# Reading the interface of a helical minibinder, mutation by mutation

The starting design was a 94-residue minibinder that lay against its target mainly through helix 4, with helices 2 and 3 alongside. The target was an Activator of Hsp90 ATPase homologue 1/2-like C-terminal domain-containing protein from Actinomycetes.

Target sequence: MTDDLTTIELDHFYPHPPEKVWQALTTPDLFARWLMPATGFAPVPGTEFRMRAQPMPGVGFSGKVRGIVLEAIAPKRLSMTWNDAESEIETGWVITWQLEPEGTGTRVLFSHSGFDPDDEGSQQVRAIMSKGWAGIATGLGAVAGAV

Starting design: SRERRRRLRAIVDGAGGTAEGMLAAYRAVNAELSDASDDEIKEGLTLLYEELARFYDRFREENADNVGEHVPVFASLGQMFFYKAFVLMRVKRR

Binder helix 4 ran between a target helix bearing Ile128, Lys131 and Thr138 and a target loop bearing Met56 and Phe61. All structures and changes in binding described here were predicted, not measured. Each candidate was compared with the parent sequence, the best design up to that point.

## 1. Phe86Tyr

Phe86, on binder helix 4, rested against the target's Phe61, Val65, Asp84 and Trp93. With tyrosine there, the candidate ranked lower and was dropped. The new ring kept target Phe61 and hydrogen-bonded to Trp82, but lost its other partners. The site probably had little room for a longer rigid side chain.

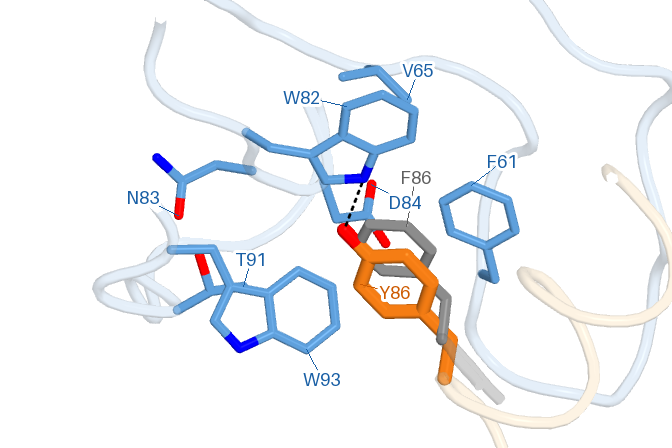
Phe86Tyr, with the old side chain in gray, the new one in orange, and target residues including Phe61, Trp82 and Trp93 in blue. These views use one predicted model apiece and draw its polar contacts as dashes; the discussion ignores those that don't recur across predictions.

## 2. Lys92Tyr

Near the end of binder helix 4, Lys92 formed a salt bridge with target Asp119. The tyrosine candidate was predicted to bind better and became the parent sequence. Its ring lay against target Gly121 and Gln124, hydrogen-bonding to the latter. Either these contacts or the removal of lysine could have accounted for the gain.

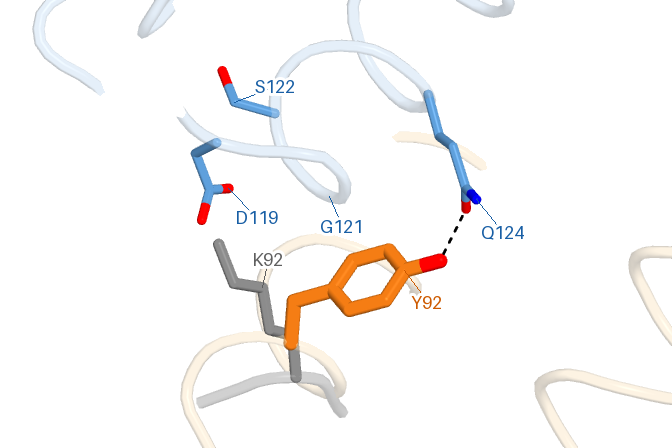
Lys92Tyr beside target Asp119, Gly121 and Gln124.

## 3. Asn30Tyr/Ala85Trp

Asn30, on binder helix 2, touched target Pro57 and Val59, while Ala85, on helix 4, met target Met129. The pair ranked far lower and was discarded. Tyr30 contacted target Met56, Trp85 reached target Asp84 and Thr91, and the whole binder shifted. Tryptophan may have been too bulky for the alanine's space, though neither mutation was tested alone.

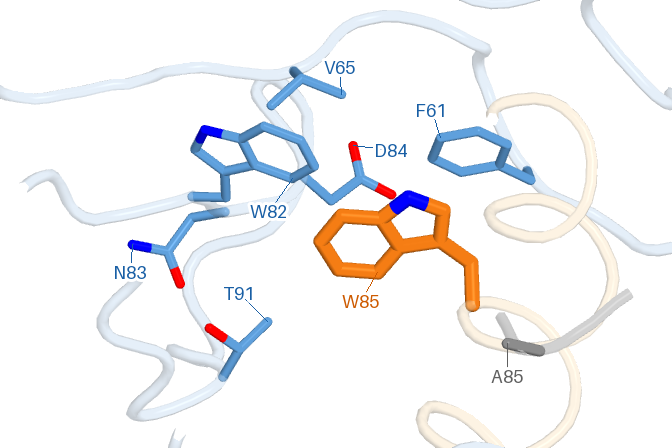
Ala85Trp near target Trp82, Asp84 and Thr91, with the old binder superimposed on the new pose.

## 4. Tyr26Ile/Tyr83Met

Binder Tyr26, on helix 2, leaned on target Met56. Tyr83, on helix 4, nestled into the same target loop and hydrogen-bonded to the backbone of Met56 and Phe61. Predicted binding was worse, so the parent sequence stayed. Ile26 found no lasting partner, and Met83 touched target Gln54, Met56 and Phe61 without those hydrogen bonds. Losing both rings plausibly loosened the hold on this loop.

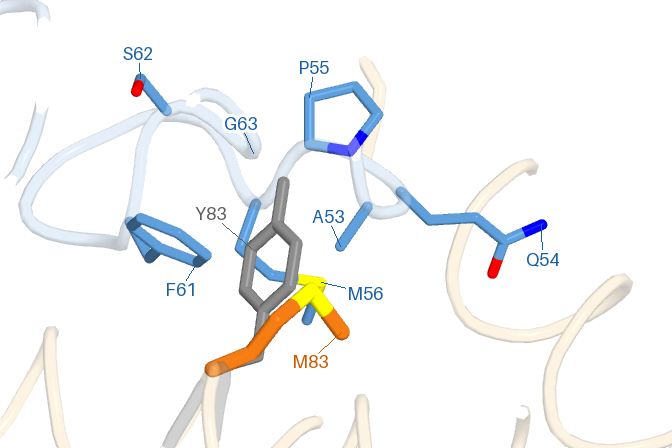
Tyr83Met among target Ala53, Gln54, Met56 and Phe61.

## 5. Tyr49Phe/Arg90Tyr

Tyr49, on binder helix 3, contacted target Ile128, and Arg90, on helix 4, hydrogen-bonded to the backbone of target Gly60. The ranking hardly moved, and neither mutation was kept. Phe49 still met Ile128, while Tyr90 turned to target Phe61, Asp84, Ser87 and Ile89, bonding to the Ile89 backbone. The new contacts may simply have offset those lost.

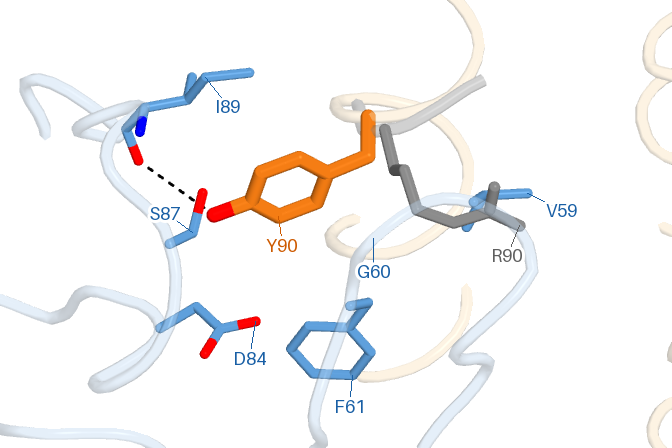
Arg90Tyr with target Gly60, Phe61, Asp84 and Ile89.

## 6. Tyr92Ser

The binder's Tyr92 lay against target Gly121 and Gln124. Serine ranked about level with it, and tyrosine was retained. Ser92 made no persistent contact with the target, so the ring appeared dispensable. This suggested that the earlier gain came largely from removing lysine, despite its salt bridge.

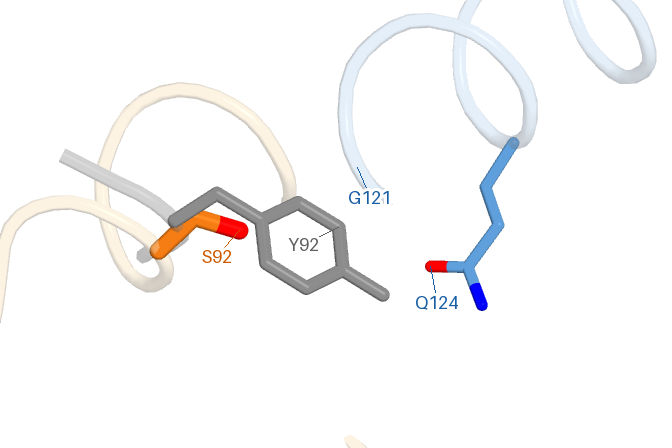
Tyr92Ser opposite target Gly121 and Gln124.

## 7. Val67Glu/Ala85Gly

On binder helix 4, Val67 touched target Thr138 and Ala85 touched target Met129. This candidate was predicted to bind far worse and was set aside. Glu67 still reached Thr138, but Gly85 only grazed target Val125, Ile128 and Met129. Glycine removes a methyl group and tends to destabilize helices, while glutamate puts charge at a previously nonpolar position. Either could have contributed.

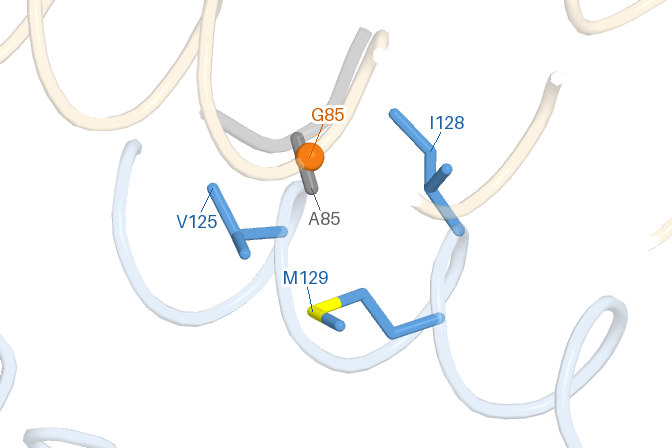
Ala85Gly facing target Val125, Ile128 and Met129.

## 8. Phe82Gln/Ala85Gly

Phe82, on binder helix 4, filled a hydrophobic target pocket that included Leu35, Met36, Trp82, Met129, Trp133 and Ile136. Binder Ala85 also met Met129. The double mutation ranked lower and was not adopted. Gln82 hydrogen-bonded to target Trp82 and touched Trp133 but lost the rest of the pocket, and Gly85 again made scant contact. Poorer nonpolar packing was a likely cause, although the two effects could not be separated.

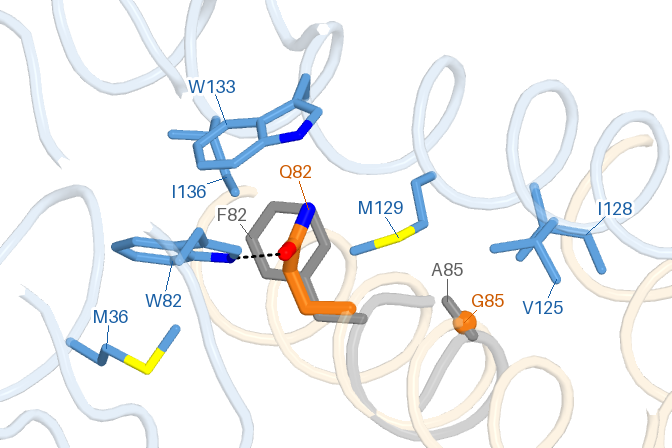
Phe82Gln/Ala85Gly with target Trp82, Ile128, Met129 and Trp133.

## 9. Lys84Ile

Lys84, on binder helix 4, lay across target Ile128. With isoleucine, the candidate was predicted to bind far better and took over as the parent sequence. Ile84 kept the same partner, while binder Thr46 gained a hydrogen bond to target Gln124, and binder Val71 and Ala85 reached target Gly139 and Ile128, respectively. Replacing a charge beside a hydrophobic residue probably let the binder settle more closely along this target helix.

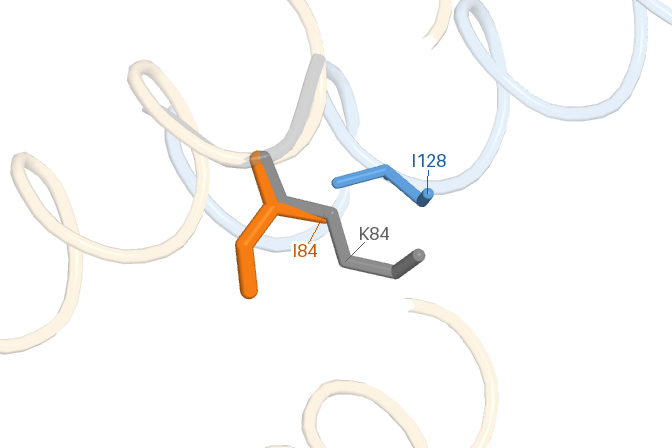
Lys84Ile against target Ile128.

## 10. Asp57Glu/Phe82Leu

Asp57, on binder helix 3, formed a salt bridge with target Lys131, and binder Phe82 occupied the hydrophobic pocket. The candidate ranked below the parent sequence and went no further. Glu57 preserved the salt bridge, whereas Leu82 no longer reached target Leu35, Met36 or Ile136. Leucine may have underfilled the pocket, but a cost from the longer glutamate could not be excluded.

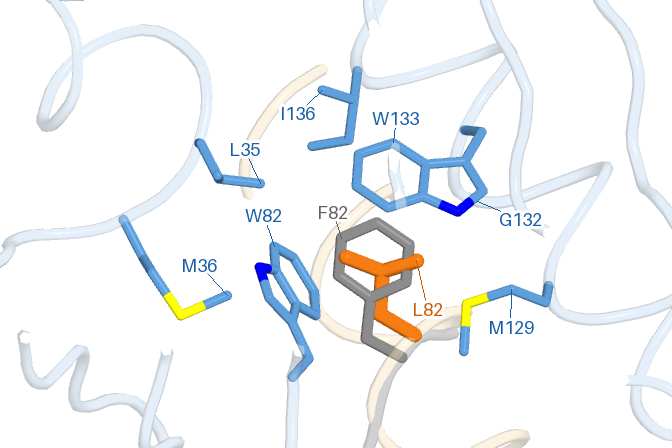
Phe82Leu among target Leu35, Met36, Trp82, Trp133 and Ile136.

## 11. Phe86Gln

Binder Phe86 now contacted target Phe61, Val65, Asn83, Asp84 and Trp93. Glutamine left predicted binding about the same and was not carried forward. Like tyrosine earlier, it touched target Phe61 and hydrogen-bonded to Trp82. A polar group thus seemed acceptable here, which pointed to rigid bulk as tyrosine's difficulty, although the parent sequences differed.

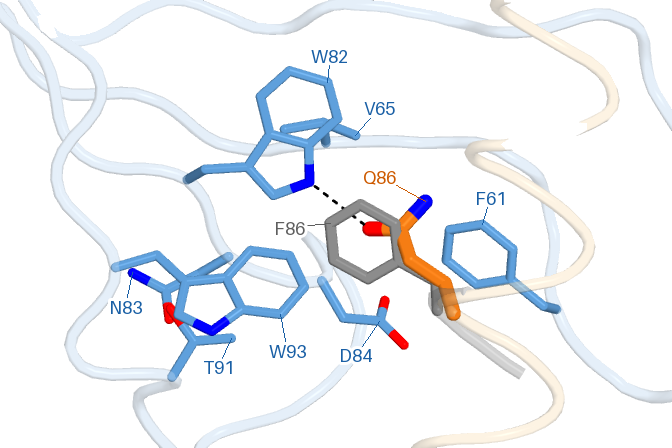
Phe86Gln near target Phe61, Val65, Trp82 and Trp93.

## 12. Tyr56Asn/Phe74Leu

Tyr56, on binder helix 3, touched target Lys131 and hydrogen-bonded to the backbone of Gly135. Phe74, on helix 4, covered target Gly135 and Thr138. Together the mutations ranked higher, and both entered the parent sequence. Asn56 only brushed Lys131 and Leu74 kept Thr138, while binder Arg60 newly contacted Gly135 and hydrogen-bonded to Thr138. The smaller side chains may have made room for that arginine, but neither could be credited alone.

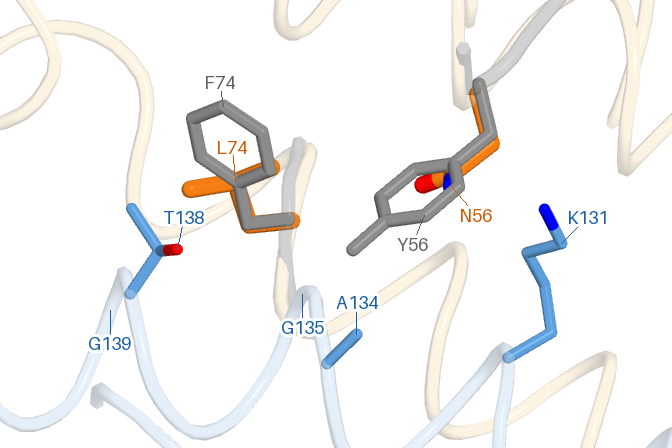
Tyr56Asn/Phe74Leu along target Lys131, Gly135 and Thr138.

## 13. Tyr83Phe

Binder Tyr83 sat among target Ala53, Met56, Phe61 and Gly63, now hydrogen-bonding to the backbone of Ala53 and Gly63. Phenylalanine ranked much the same, so tyrosine remained. Phe83 lost those bonds and Met56, but added target Met36, Gln54 and Val65. The ring's packing apparently mattered more than the hydroxyl.

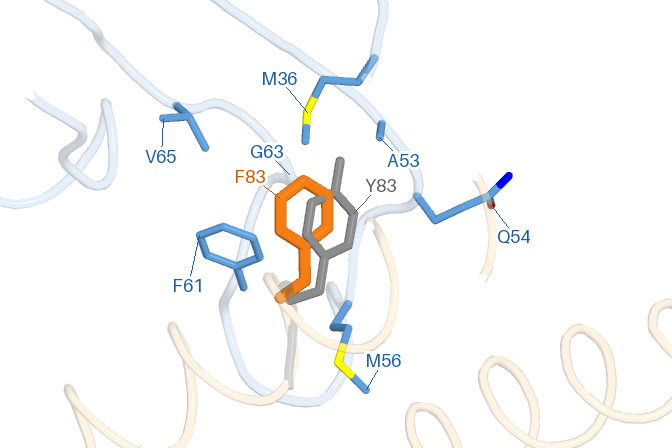
Tyr83Phe with target Ala53, Met56, Phe61 and Gly63.

## 14. Gly78Gln

Gly78, on binder helix 4, made only glancing contact with target Gly132 and Ile136. The glutamine candidate was predicted to bind worse and was dropped. Gln78 pressed against both residues and target Gly135, but binder Val71, Leu74 and Ala75 lost their contacts with target Gly139, Thr138 and Trp34, respectively. The added side chain probably acted as a wedge.

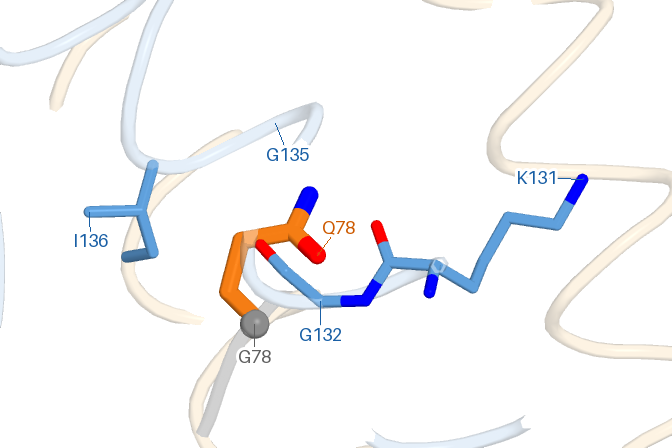
Gly78Gln facing target Gly132, Gly135 and Ile136.

## 15. Phe82Met

Binder Phe82 was surrounded by target Trp82, Met129, Gly132, Trp133 and Ile136. With methionine the ranking was essentially unchanged, and the parent sequence stood. Met82 kept target Trp82 and Met129 and exchanged the others for Met36, Phe61 and Val65. Its long, flexible, nonpolar chain may have fitted the pocket in a way that branched leucine and polar glutamine could not.

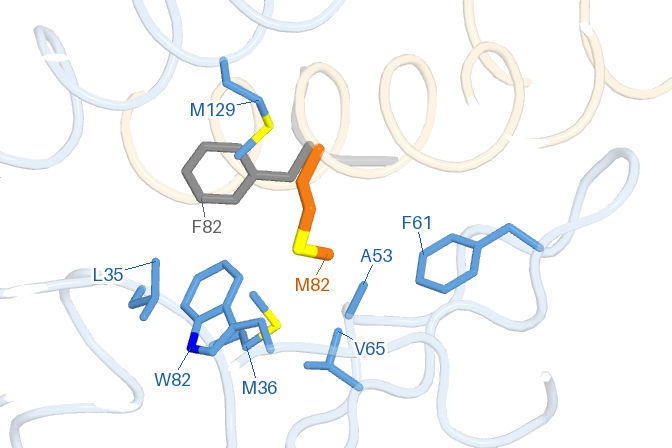
Phe82Met among target Met36, Phe61, Trp82 and Met129.

## The best design and what the target wants

The best design was candidate 12, carrying Tyr56Asn/Phe74Leu/Lys84Ile/Lys92Tyr. It ranked far higher than the start, and its interface was predicted with confidence.

Final design: SRERRRRLRAIVDGAGGTAEGMLAAYRAVNAELSDASDDEIKEGLTLLYEELARFNDRFREENADNVGEHVPVLASLGQMFFYIAFVLMRVYRR

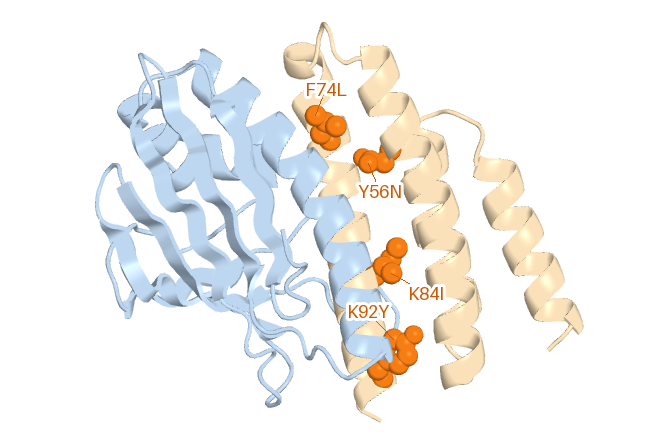
The final complex, with the target in pale blue, the binder in pale orange, and side chains that differ from the start as orange spheres.

The predictions favored a largely hydrophobic face on binder helix 4: isoleucine at 84 against target Ile128, phenylalanine or methionine at 82 in the pocket by target Trp82, and an aromatic ring at 83 against the target's Phe61 loop. Binder position 86 accepted phenylalanine or glutamine, and 92 accepted tyrosine or serine. Smaller residues at 56 and 74 were favored as a pair, with binder Arg60 reaching target Thr138.

The predictions argued against lysine at binder positions 84 and 92, tyrosine at 86, and glutamine in place of Gly78. Alanine remained the safest choice at 85, since every candidate with glycine or tryptophan there ranked lower, though always alongside another mutation.